Editing a nanobody against a TonB C-terminal domain

Target, a TonB C-terminal domain-containing protein from unclassified Acidobacteriota: MGGVVGGLPQAPPPPARVVRIGGQLVAPRKVRDVQPVYPDLAVQSRVSAVVILEARVDTRGHVKTVTVLKGHPLFDDAALAAVKQWRYQPLLLNGEPTEFILTVTVLFNLQNR

Starting nanobody: QVQLVESGGGLVQAGGSLRLSCAASGITLSSYQNGWYRQAPGKERELVAGIPNSRGSTYYADSVKGRFTISRDNAKNTVYLQMNSLKPEDTAVYYCAAHERRPGGRSYWGQGTQVTVSS

Predicted structure:
């Protein structure tokens, strides 16, 4: 009596939406910016570098996972440790909190330690 | 008491090889960033090779890449620097160091070992 044949009333919840920042989609404002700790090995040798990472940010704006895209052996752990503590405003798409992925850059420069 | 003791330095002809050792007591080297530094007379101390103590990565200064290898034996609590194809410009006092992995952390230094490369 009135069942839905091939229907979807018991479809599983949709998977978490994840979007990649780029093009016209702009990342939300970063609201907690933890500065990386300059490694002593790099200080002693006066080495500077740029580390490029990919961050996945959850629906609450917390950094969920981070991977190094272009790294430096002296700095990668410091960059990872800092970025894992960053926080963004949640991304709202059509009013819905949405996970996002973005590329971030961490600069290590002795002038601005 | 923390102690880092370097050994293996000496006089060698250009093109030769030496292996430096740094035995540590009072700390566990694998919990620290490990580095070999050198200082020639009238020059600033420079990092030659390092183990940042993460993911097994190693760092080498451009001047030694392909010739020097840093390694650590955790069972012996010892870090090594294998130096091949030595050049006169590698002549320096070589220092082993261990750095804490936290802000403002303490560093420990060995007394240094002389490496002299004759032409």

The site spans two stretches of the target, Val37 to Val47 and His72 to Asp77, each part helix and part loop. Numbering is sequential along each chain, not an antibody scheme. All structures and all gains, losses and ties here are computed, not measured.

The first candidate is P52W/R101H. Binder Pro52 in CDR2 rests on target Leu74, while Arg101 in CDR3 has no consistent contact. As a result, predicted affinity is lost. No reliable pose emerges. Tryptophan may overfill the proline's space, though either edit could be responsible.

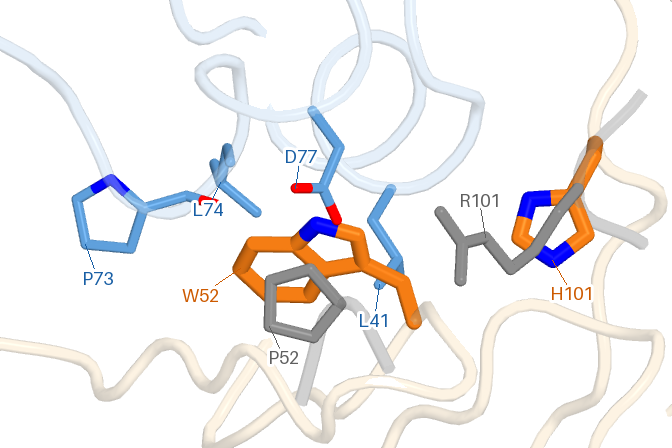
P52W/R101H near target Leu41, Pro73, Leu74 and Asp77, with old side chains gray, new ones orange and target residues blue. These views use one predicted model apiece and draw its polar contacts as dashes; the discussion ignores those that don't recur across predictions.

Next is S54A/S107T. Binder Ser54 grazes target Asp77, and Ser107 grazes target Asp40. My guess from the modelling is that binding stays about the same. Both replacements keep those faint contacts, though binder Arg45 loses its hydrogen bond to target Gln44.

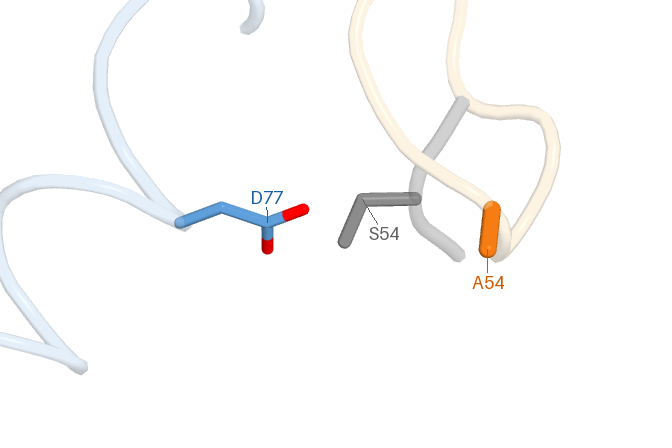
S54A beside target Asp77.

S57Q changes a CDR2 serine that brushes target Pro73. Predicted binding is flat versus the running best. Glutamine also reaches target Asp76 and Asp77, but only lightly. Binder Asn53 gains a hydrogen bond to Asp77 while Arg45 loses its own, possibly an even trade.

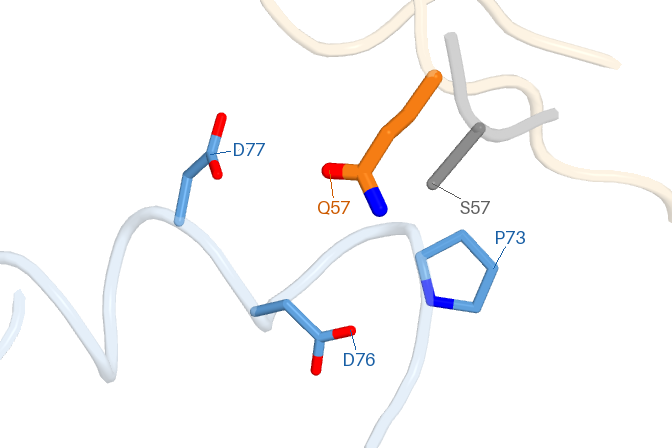
S57Q with target Pro73, Asp76 and Asp77.

P52Q/Y59W changes two CDR2 residues that lie on target Leu74, with Tyr59 also covering target His72. What it produces is weaker predicted binding. The pose is uncertain. Polar glutamine may suit leucine poorly, but the edits cannot be separated.

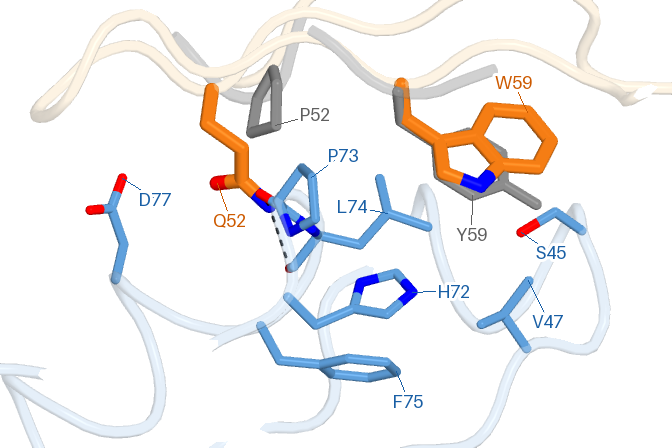
P52Q/Y59W among target residues including Val47, His72, Pro73 and Leu74.

Y59M alone replaces that tyrosine over target His72 and Leu74. Modelled affinity is lost as a result, and no dependable pose remains. Methionine is hydrophobic but flexible, so this patch may need a broad, rigid ring.

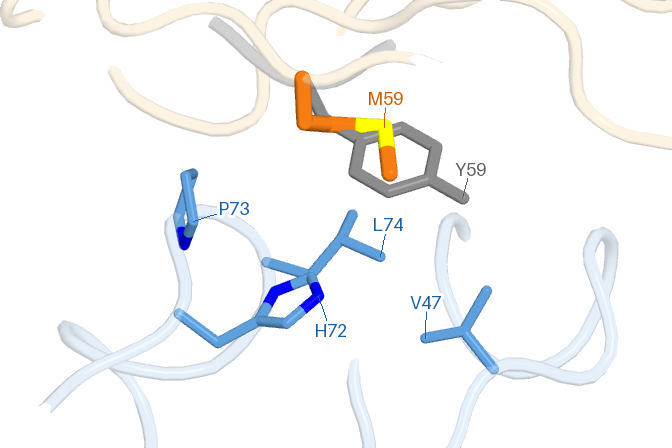
Y59M near target Val47, His72, Pro73 and Leu74.

S30R/S31L edits two CDR1 serines with no lasting hold on the target. I expect binding to be essentially unchanged. Neither larger side chain finds a partner, although binder Asn53 picks up a hydrogen bond to target Asp77.

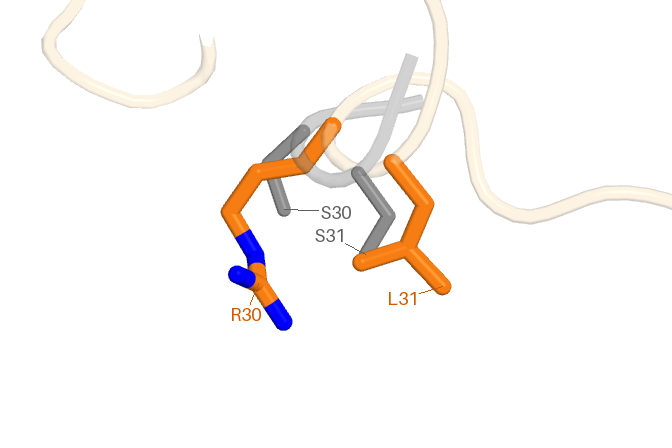
S30R/S31L, with no target residue close enough to draw.

H99F replaces a CDR3 histidine lying against target Asp40 and Leu41. Computed binding is up, making this the running best. Phenylalanine keeps both contacts, and its nonpolar ring probably suits the leucine better. In the framework, Tyr37 trades packing on Leu41 for a hydrogen bond to its backbone, and Arg45 switches from hydrogen bonding to packing on target Gln44.

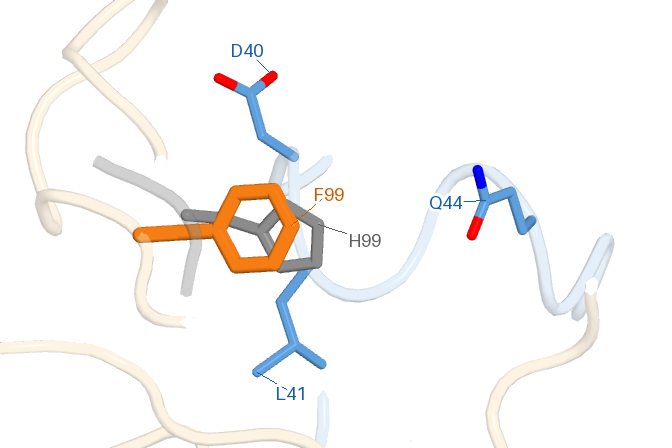
H99F with target Asp40, Leu41 and Gln44.

With Phe99 in place, E100S changes its neighbor, which has no regular target contact. What this produces is practically unaltered predicted binding. Serine skims target Asp40. Binder Gln33 gains a hydrogen bond to the target's Leu41 backbone, and Phe99 takes up packing on target Gln44 as Arg45 loses it, with no evident net benefit.

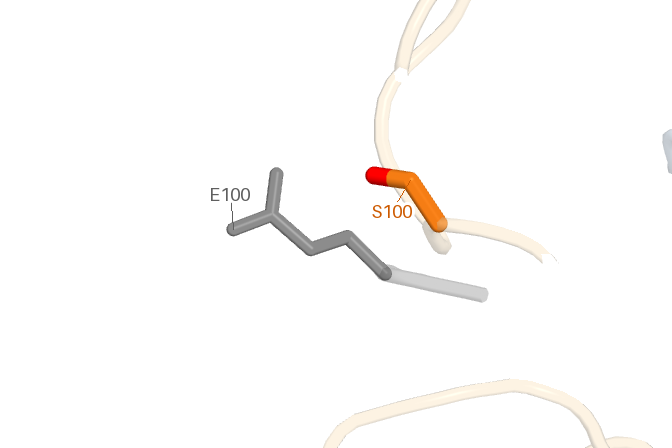
E100S, with no target residue near enough to show.

Q33N/N34L edits CDR1, where Gln33 presses on target Leu41 and Asn34 only grazes it. As a result, a great deal of predicted affinity is gained, and both edits carry forward. The new residues hardly touch Leu41, but binder Pro52 now packs on it, Arg45 regains its hydrogen bond to target Gln44, and binder Leu47 bonds to Gln44 backbone to backbone. The benefit looks indirect, perhaps a better seating of the nanobody, and belongs to the pair.

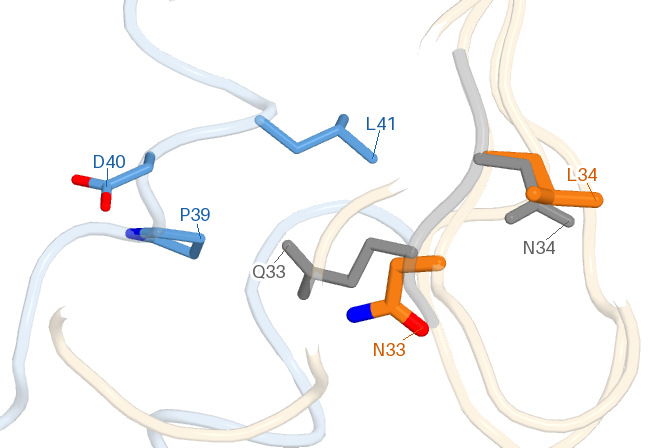
Q33N/N34L beside target Pro39, Asp40 and Leu41.

In N53I/G105N, binder Asn53 starts out hydrogen bonded to the backbone of target Pro73, and Gly105 brushes target Asp40. My guess from the prediction is that this weakens binding. Isoleucine cannot make that side-chain bond and loses contact, while Asn105 stays marginal. Despite new contacts elsewhere, binder Leu47 loses its backbone bond and its packing on target Ser45, which may contribute.

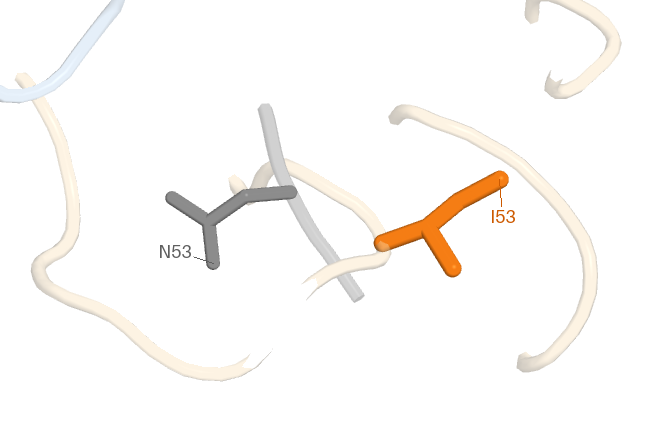
N53I, with the old binder laid onto the new pose and no target residue close enough to draw.

Y59R/F99Y changes both the binder ring now covering target Val47, His72, Pro73 and Leu74 and the one on target Asp40 and Leu41. Predicted binding is far down versus the running best. No credible pose is found. Each edit adds polarity against hydrophobic surface, so either could be costly.

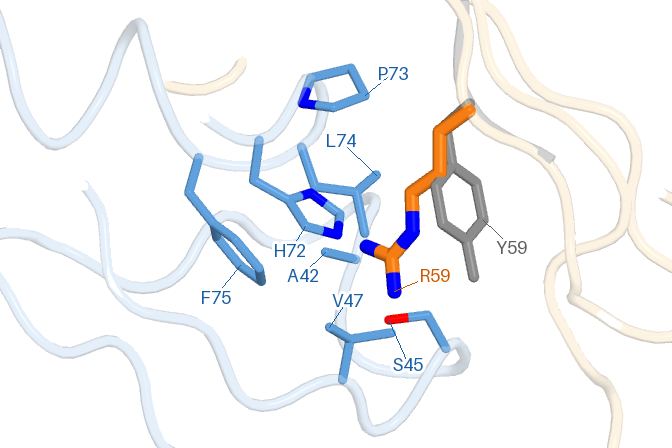
Y59R laid onto the earlier design's pose, near target residues including Val47, His72 and Leu74.

F99V alone removes the ring from target Asp40 and Leu41. What it produces is much weaker modelled binding. Valine reaches only Leu41, and the framework loses Tyr37's packing on target Gln44 plus Leu47's hold on target Gln44 and Ser45. Hydrophobicity without enough reach seems insufficient.

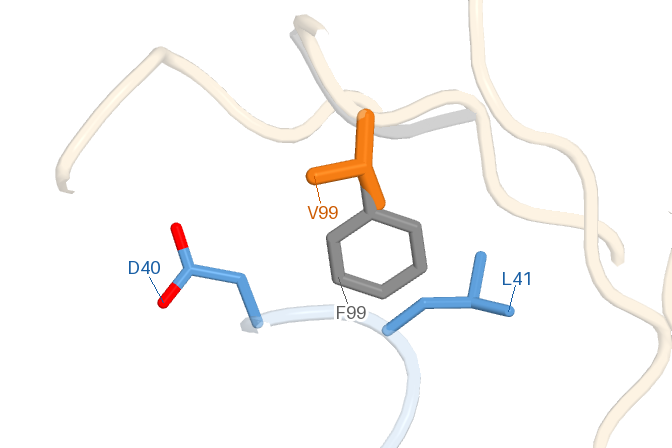
F99V next to target Asp40 and Leu41.

G35D/N53L replaces a CDR1 glycine just touching target Leu41 and the asparagine bonded to target Pro73. Much predicted affinity is lost as a result. The pose is unresolved, but a charge crowded against leucine and a missing hydrogen bond are both plausible causes.

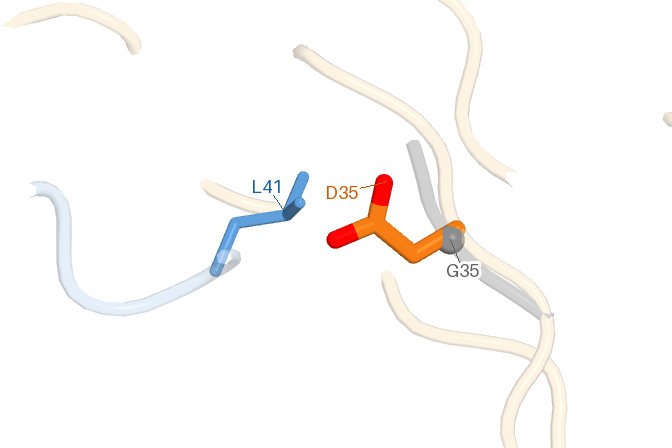
G35D laid onto the earlier design's pose, beside target Leu41.

R55K/Y59W edits CDR2, where Arg55 forms salt bridges with target Asp76 and Asp77 and Tyr59 covers the patch around target Leu74. My guess from the model is that this strengthens binding, so it becomes the running best. Lys55 holds no stable contact, Trp59 packs on target Ser45, Val47 and Leu74, and binder Ser54 gains a hydrogen bond to Asp77. The larger ring may fit well, though neither edit is isolated. Its earlier loss alongside P52Q may reflect that partner edit or the different background.

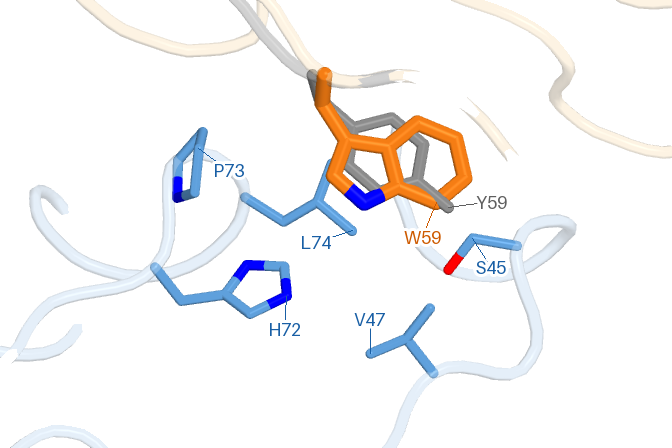
Y59W with target Ser45, Val47, His72, Pro73 and Leu74.

N53Q/W59T lengthens the amide bonded to target Pro73 and removes the ring on target Ser45, Val47 and Leu74. Computed binding is sharply down, with no trustworthy pose. Threonine probably covers too little, and glutamine may misplace the bond.

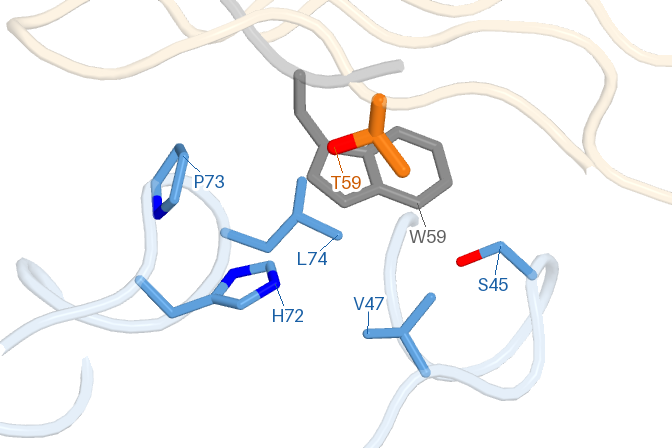
W59T near target Ser45, Val47, His72, Pro73 and Leu74.

G35L/W59F changes the glycine grazing target Leu41 and that same tryptophan. What it produces is far weaker predicted binding. The model settles on no pose. Leucine may crowd Leu41, so this does not establish that phenylalanine is unsuitable at 59.

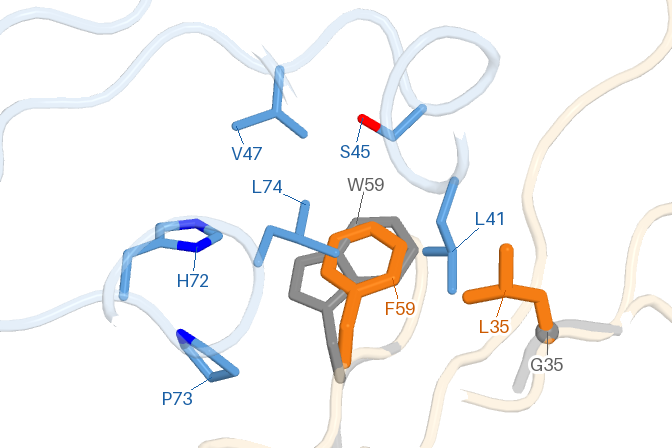
G35L/W59F laid onto the earlier design's pose, near target residues including Leu41, Val47 and Leu74.

F99Y alone adds a hydroxyl to the ring on target Asp40 and Leu41. As a result, predicted affinity falls steeply. No convincing pose survives, suggesting the hydroxyl lacks room or a partner. This edit might also account for the loss with Y59R/F99Y.

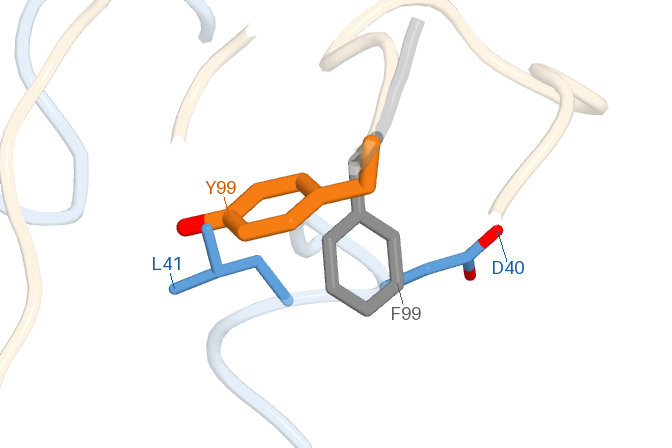
F99Y laid onto the earlier design's pose, by target Asp40 and Leu41.

N33E/L34N changes the two CDR1 residues lightly touching target Leu41. I expect it to weaken binding greatly. Glu33 packs on Leu41 and hydrogen bonds to its backbone, while Asn34 stays peripheral. However, binder Arg45 stops packing on target Gln44, and Leu47 loses its hold on target Gln44 and Ser45. The local gain apparently cannot offset the disturbed framework contacts.

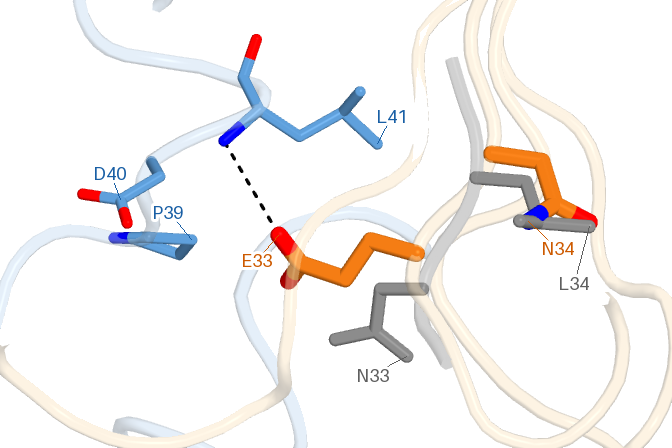
N33E/L34N with target Pro39, Asp40 and Leu41.

S54G/F99M replaces the serine bonded to target Asp77 through both backbone and side chain, and the ring on target Asp40 and Leu41. Modelled binding is far down versus the running best. The pose is again uncertain. Losing either the hydroxyl or the rigid ring could explain it.

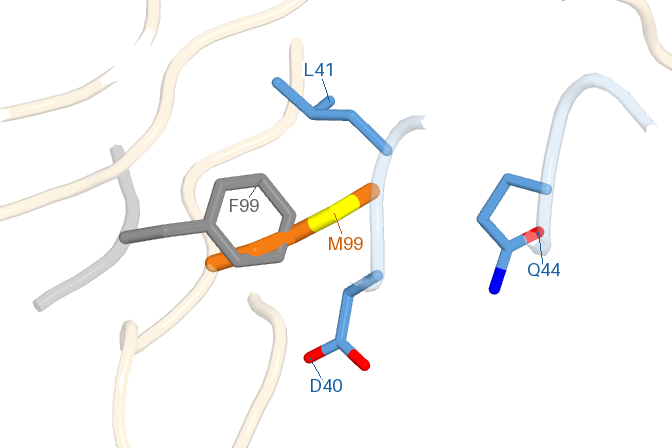
F99M near target Asp40, Leu41 and Gln44.

The overall best carries Q33N/N34L/R55K/Y59W/H99F and is predicted to bind far better than the start, with a confidently modelled interface.

Final sequence: QVQLVESGGGLVQAGGSLRLSCAASGITLSSYNLGWYRQAPGKERELVAGIPNSKGSTWYADSVKGRFTISRDNAKNTVYLQMNSLKPEDTAVYYCAAFERRPGGRSYWGQGTQVTVSS

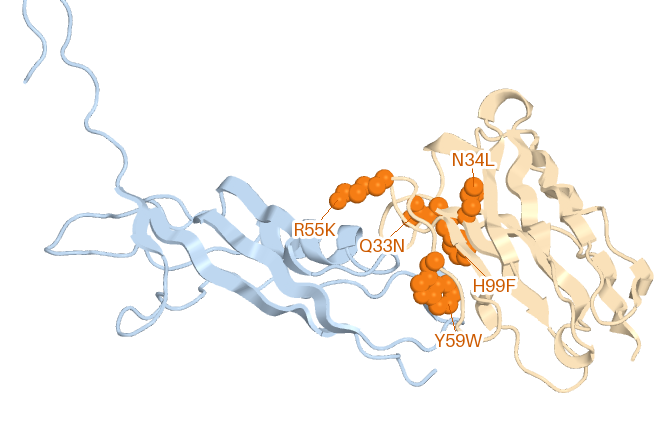
The final complex, target pale blue and binder pale orange, with side chains that differ from the start as orange spheres.

The predictions favor covering the target's Leu41 and Leu74 with well-fitted nonpolar groups. Binder position 99 does best with phenylalanine, ahead of histidine, tyrosine and valine. Position 59 seems to want a large aromatic, with Pro52 lying across both leucines. Alongside these, Asn53 bonds to the target's Pro73 backbone and Ser54 to target Asp77, while Arg55's salt bridges appear dispensable.

The framework carries the rest. Binder Tyr37, Arg45 and Leu47 grip target Leu41, Gln44 and Ser45, an arrangement the Asn33/Leu34 pair appears to support. Binder Glu44 also forms a salt bridge with target Arg46, and CDR3 Pro103 rests on target Val37.

The predictions disfavor smaller, flexible or more polar replacements for the two aromatics, and anything that loosens Leu47's backbone bond. Replacing Gly35, Pro52 or Asn53 also looks risky, though each is tested only in pairs. The edits tried at binder positions 30, 31, 57, 100 and 107 offer little either way.